The target is archaeal elongation factor 1-beta, a nucleotide exchange factor in protein synthesis. The site spans several strands, neighbouring loops and an acidic stretch of helix, and the binder is a nanobody.

Target sequence: MGEFVALIDVVPEDIDVDFEDFVSKLKNVLPDNVVIEHYEIKPVAFGLKKARVRVRYPEEWGGTDRVEELLGQVEGIQGIEGIAFSKA

Starting nanobody, numbered sequentially along its chain: ELQLVESGGGLVQAGGSLTVSCAASGFTGRIEIQGWSRQAPGKERELVAMIRDMVLLKYADTVEGRFTISRDNAKNTLYLQMNSLKPEDTAMYYCVAASQRDTPPGRRFLVYWGQGTQVTVSG

Co-folded model of the target and the binder:
Amino acid sequence: MGEFVALIDVVPEDIDVDFEDFVSKLKNVLPDNVVIEHYEIKPVAFGLKKARVRVRYPEEWGGTDRVEELLGQVEGIQGIEGIAFSKA
Amino acid sequence: ELQLVESGGGLVQAGGSLTVSCAASGFTGRIEIQGWSRQAPGKERELVAMIRDMVLLKYADTVEGRFTISRDNAKNTLYLQMNSLKPEDTAMYYCVAASQRDTPPGRRFLVYWGQGTQVTVSG
Repeated sequence: MGEFVALIDVVPEDIDVDFEDFVSKLKNVLPDNVVIEHYEIKPVAFGLKKARVRVRYPEEWGGTDRVEELLGQVEGIQGIEGIAFSKA
Repeated sequence: ELQLVESGGGLVQAGGSLTVSCAASGFTGRIEIQGWSRQAPGKERELVAMIRDMVLLKYADTVEGRFTISRDNAKNTLYLQMNSLKPEDTAMYYCVAASQRDTPPGRRFLVYWGQGTQVTVSG
């Protein structure tokens, strides 16, 4: 039973985002076996910021595509990008 | 690849005016947001002005009423007209553009920066 840990960048559409609320919405679309362990707020451009989330998920899923699809269900996202993943 | 080249920076006296330009080339997709950011020495980059979806304009409070962003679509060039310049407007001015690109499983938010053009306001 192995897991991967990934860093995924999620860019909301709005400038003045409450990131605790935003990340809570991200967590709500994830199944129990996919866990956001941590996030950092990073600048982007135009006053926009992004959440760089660290996500633990089953290694059977491979790369980050399935996690990105799930996170993309949240409204108000203009960008999602898997940055890196590795065996946990 | 999208390339952004700024020009028009220089030294200007307080109360003066200056226009900076940003020529875009090498791009075949849609640009969702274009604008200008600036960075004064020892400070973080801050948004100055932007056009989103070719119709929505936003200005930083500190420049509103003094600066005007505009675009010449035929020349693929973005402009920032700066009037009533103040010493605190001294900064490196960067052209910035953002584009969404459809990629599985969703979309990438790609940001492109120019090299910047220096504006120095004296007096």

At the start, the target's loop residue F46 is surrounded by the binder's I33 (CDR1), L47 (framework), M50 (CDR2), V96 and A98 (both CDR3). The rest of CDR3 reaches over the target's strands to its helical D65, E68 and E69. Every structure here, and every verdict on whether binding rises or falls, is computed rather than measured. Each mutant is made from, and compared with, the current lead, initially this nanobody.

Is the V96->F/F109->H mutant expected to bind less well than the start? Yes, weaker binding is predicted. V96 lies against the target's F46, and the binder's F109 covers the target's V11, V44, L48 and Q78. The mutant cannot be placed reliably. Crowding at 96 or a more polar ring at 109 could be responsible.

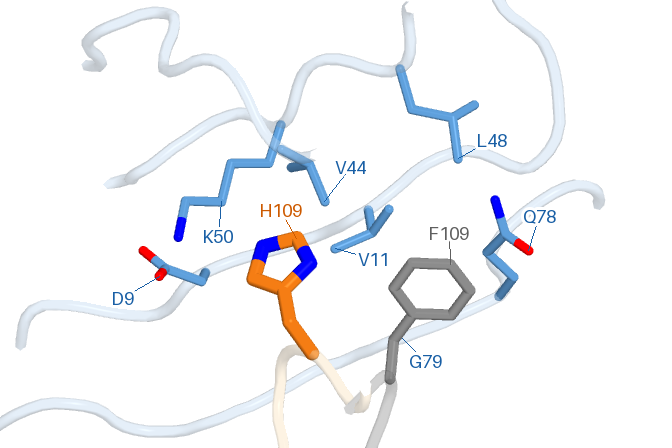
F109->H laid onto the earlier pose near the target's V11, V44, L48 and Q78, with the old side chain gray, the new one orange and target residues blue. Throughout, dashed lines are the polar contacts of just the one model drawn; the description keeps to bonds found in a majority of the models.

Does Q100->T affect how the nanobody binds? It seems to: predicted binding improves, and this mutant becomes the current lead. Either side chain at this CDR3 position only grazes the target's Q78. Meanwhile the binder's R108 moves its salt bridge from the target's E68 to E81 and loses a hydrogen bond to the target's I80 backbone. These contacts do not readily explain the gain.

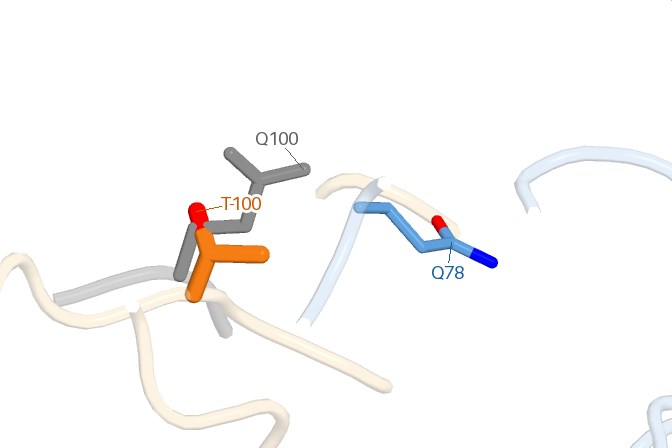
Q100->T beside the target's Q78.

How does T100->D/G106->H alter recognition of the target? Predicted recognition worsens greatly. In the lead, T100 brushes the target's Q78, and G106 its E68 and I80, but the mutant has no dependable binding geometry. An added acid may suit this acidic site poorly, or CDR3 may need glycine's small size.

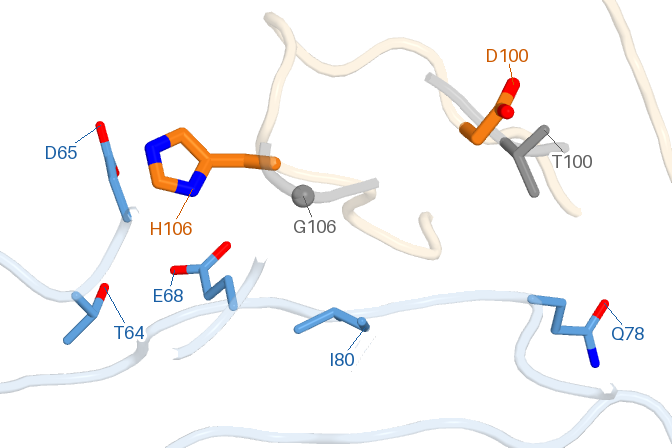
T100->D/G106->H with the target's D65, E68, Q78 and I80.

Would V96->L tighten or loosen the grip? Loosen it, by prediction. Leucine still meets the target's F46, but the binder's I33 and A98 lose that ring while its S37 gains it. The binder's M50 and K58 also pick up the target's L48 and I15, respectively. The longer side chain plausibly shifts how F46 is seated.

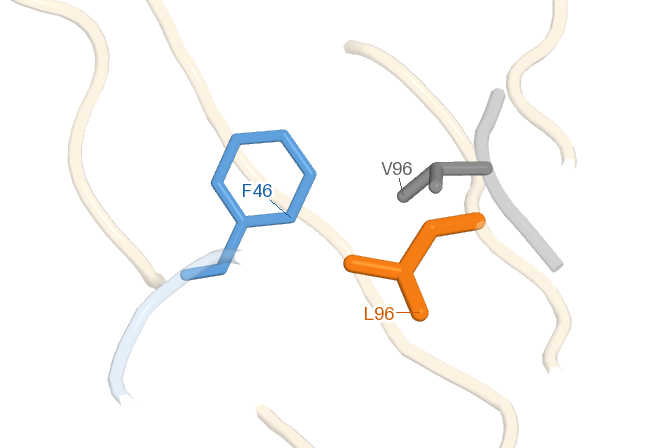
V96->L next to the target's F46.

If A98->Y/R107->S were the only difference from the current lead, would binding remain the same? No, it is expected to fall sharply. A98 borders the target's F46, while R107 rests on the target's Q78 and pairs backbone to backbone with its I80. No trustworthy complex emerges for the mutant. Tyrosine may overfill the space around F46, though the serine could contribute too.

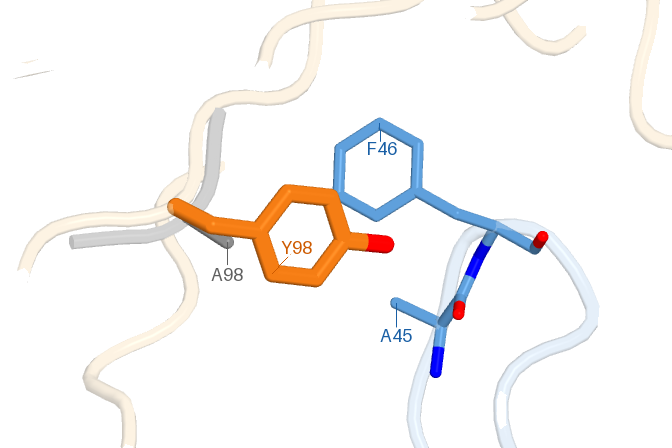
A98->Y laid onto the earlier pose by the target's A45 and F46.

Would the P105->L mutant be expected to bind less well than the lead? Yes, its computed binding is weaker. Proline sits against the target's helix at D65 and E69, whereas leucine scarcely reaches D65. The binder's R108 also leaves its salt bridge with the target's E81 and returns to E68 and the I80 backbone. Proline's rigid ring probably shapes CDR3 to fit the helix.

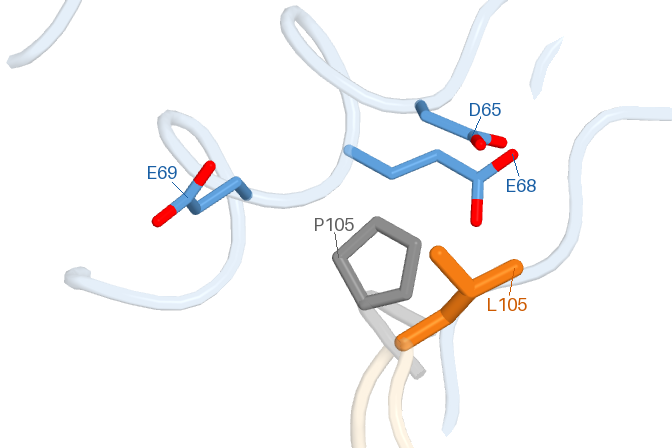
P105->L facing the target's D65, E68 and E69.

Can you tell whether I33->R/R108->N affects binding? It appears to: computed binding improves, and both mutations enter the lead. Isoleucine touches only the target's F46. Arginine keeps that contact, adds the target's L48, and hydrogen-bonds to its Q78 and E13 backbone, as suits a long hydrocarbon stem with a polar tip. N108 stays against the target's E81 without the former salt bridge. The new contacts suggest a benefit from R33, but this pair cannot apportion the credit.

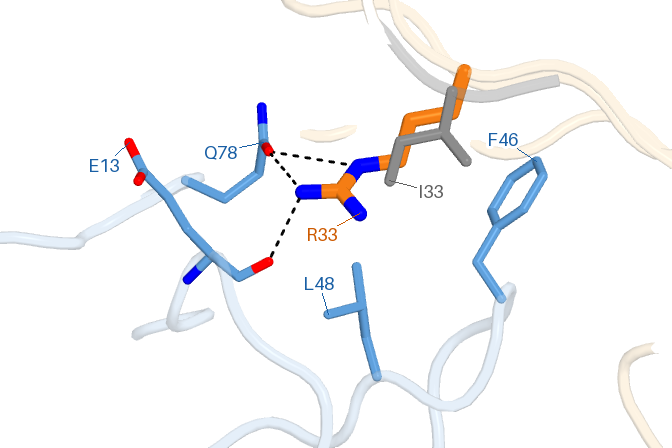
I33->R among the target's E13, F46, L48 and Q78.

What does F109->Y do to recognition? Modelled recognition improves, and the tyrosine is carried forward. The ring keeps the target's V44, L48 and Q78 and reaches V11, which phenylalanine no longer touches in the preceding lead. The binder's R52 gains a hydrogen bond to the target's E13 backbone, while R33 loses its bond to Q78. Tyrosine may cover this partly nonpolar patch more fully.

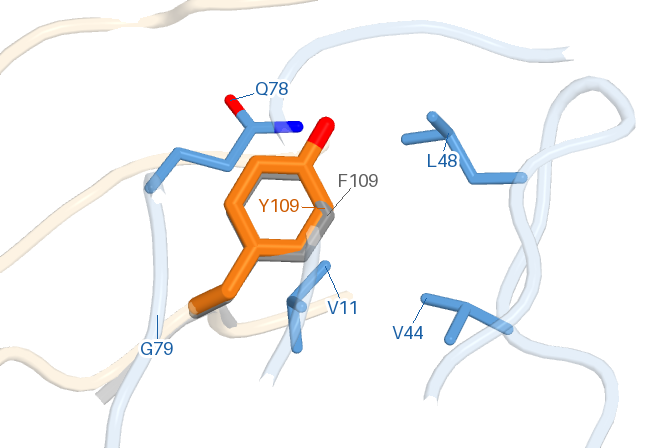
F109->Y with the target's V11, V44, L48 and Q78.

Would R33->I/R107->I strengthen or slacken the hold? Slacken it greatly, the prediction says. In the lead, R33 engages the target's E13, F46 and L48, and R107 pairs with the target's I80 backbone; the mutant's placement is uncertain. Isoleucine cannot form arginine's side-chain hydrogen bond. Yet earlier leads dock with I33, so the branched residue at 107 may share the blame.

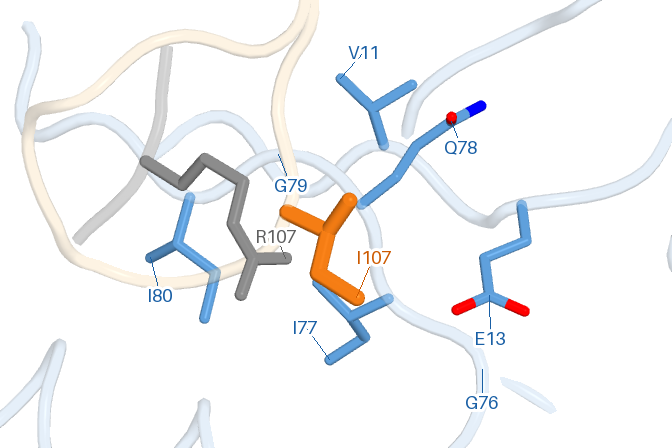
R107->I laid onto the earlier pose along the target's I77, Q78, G79 and I80.

With only R33->S/Y109->T changed, would binding stay the same? No, a large decrease is predicted. Both original side chains lean on the target's L48, with R33 also reaching its E13 and F46, and Y109 its V11, V44 and Q78. The mutant finds no convincing fit, perhaps because the replacements are too short to span these surfaces.

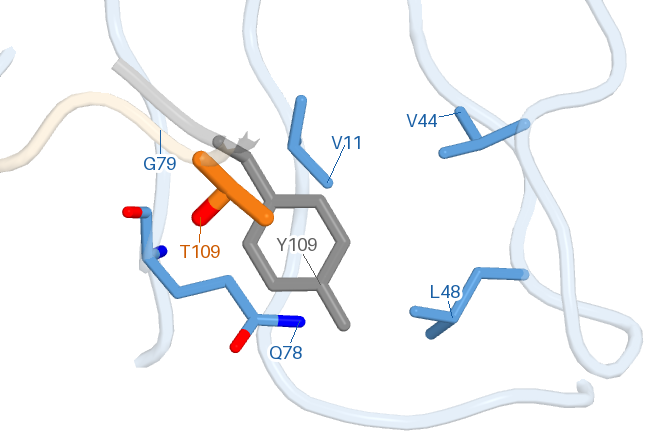
Y109->T laid onto the earlier pose near the target's V11, V44, L48 and Q78.

Is R33->H/M50->Y predicted to bind less well than the current lead? Yes, much weaker binding is expected. Both new rings touch the target's F46, as their predecessors do, but histidine lacks arginine's contacts with the target's L48 and E13 backbone. That loss, tyrosine's bulk, or both may account for the result.

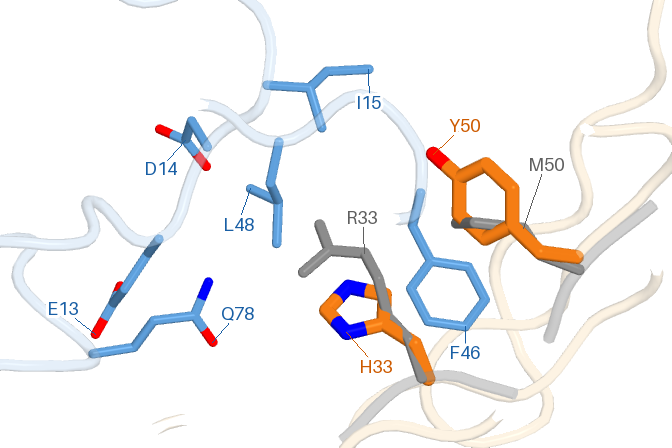
R33->H/M50->Y with the target's E13, F46, L48 and Q78.

Does P105->G make a difference to binding? It seems to: predicted binding weakens markedly. Where proline presses on the target's D65 and E69, glycine merely skims these and E68. Since a larger and a smaller residue both fall short, proline's particular shape and stiffness probably matter.

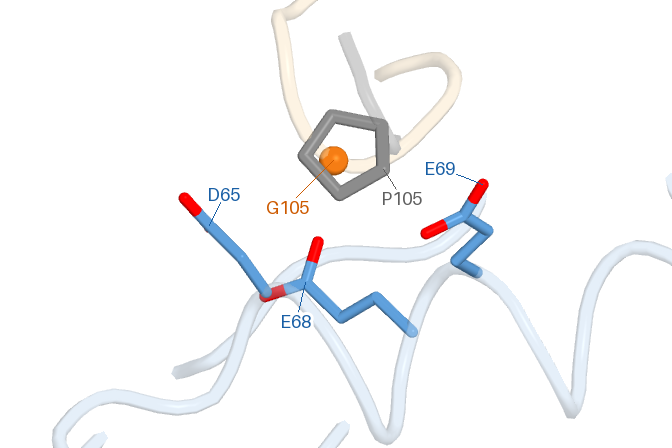
P105->G opposite the target's D65, E68 and E69.

How does R107->Y change the way the nanobody recognises its target? Computed recognition becomes far worse. Tyrosine preserves the backbone pairing with the target's I80, lies along its I77, Q78 and G79, and hydrogen-bonds to the I77 backbone. These added contacts leave the decline unexplained, a reminder that touching more need not help.

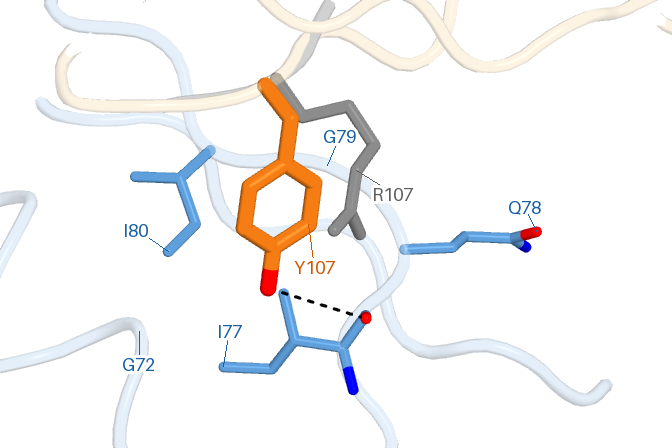
R107->Y beside the target's I77, Q78, G79 and I80.

Would G106->D/N108->D tighten or loosen the grip? It is predicted to loosen it. In place of glycine's light touch, D106 puts a negative charge near the target's E68, and D108 gives up asparagine's contact with the target's E81. Repulsion is a likely cause, apparently outweighing new contacts from the binder's P105 to E68 and from its R107 to the target's G72 and G79.

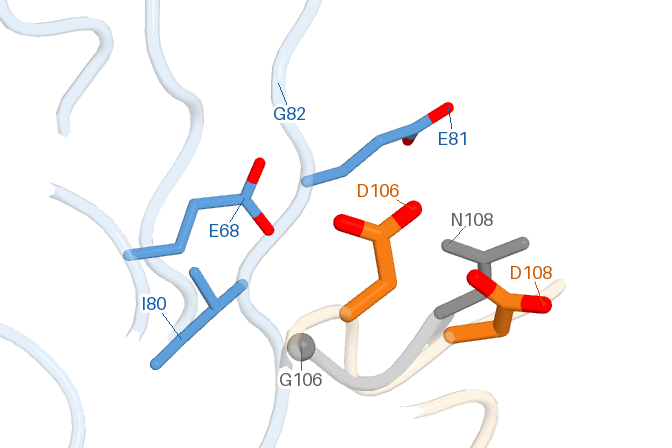
G106->D/N108->D near the target's E68, I80 and E81.

If R33->A were the only difference from the lead, would binding remain the same? No, it is expected to drop steeply. Arginine links the target's E13 backbone with its F46 and L48, and with alanine no reliable arrangement is found. This single mutation isolates the importance of R33, whose reach a methyl group presumably cannot match.

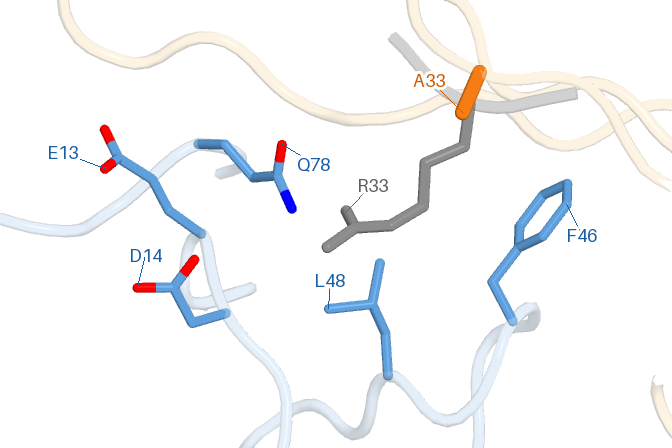
R33->A laid onto the earlier pose by the target's E13, F46 and L48.

Would Q34->V/A97->E be expected to bind less well than the lead? Yes, far weaker binding is predicted. Both positions have only glancing contact with the target's F46, before and after, so the contacts offer no explanation. As neighbours of the binder's R33 and A98, they may support the pocket indirectly.

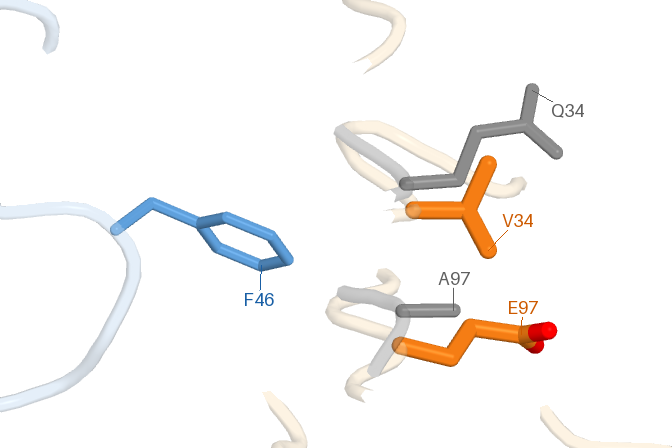
Q34->V/A97->E with the target's F46.

The best design overall carries I33->R/Q100->T/R108->N/F109->Y. It is predicted to bind far better than the start, with a confidently modelled interface.

Its sequence: ELQLVESGGGLVQAGGSLTVSCAASGFTGRIERQGWSRQAPGKERELVAMIRDMVLLKYADTVEGRFTISRDNAKNTLYLQMNSLKPEDTAMYYCVAASTRDTPPGRNYLVYWGQGTQVTVSG

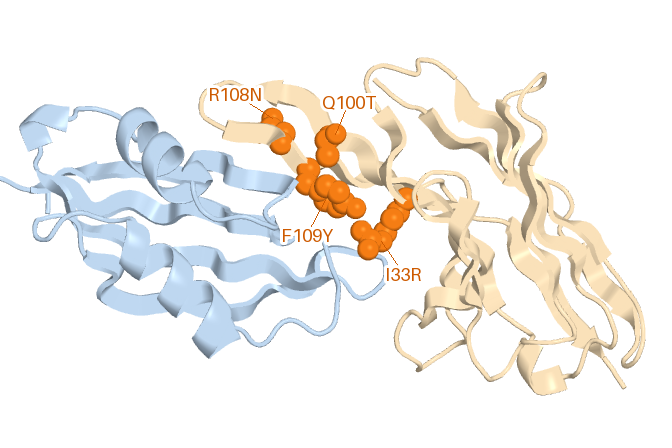
The whole final complex, with the target pale blue, the binder pale orange and side chains that differ from the start as orange spheres.

What, then, does this target want? The predictions favor a snug nonpolar pocket for its F46, lined by the binder's L47, M50, V96, A98 and the stem of R33, with V111 on the target's adjacent A45. They favor arginines at binder positions 33 and 52 to bond with the target's E13 backbone, the latter also forming a salt bridge with its D14. In CDR3, they favor tyrosine at 109 over the target's V11, V44, L48 and Q78, and proline at 105 against the helix. Alongside these sit R107, paired with the target's I80 backbone, neutral N108 against its E81, and threonine at 100.

They disfavor shortening the binder's R33, replacing P105, putting tyrosine at 107 or enlarging V96. On the less direct evidence of paired mutations, also avoid extra bulk elsewhere around the target's F46, a smaller polar residue at 109, and new acids in CDR3, which faces an already acidic surface.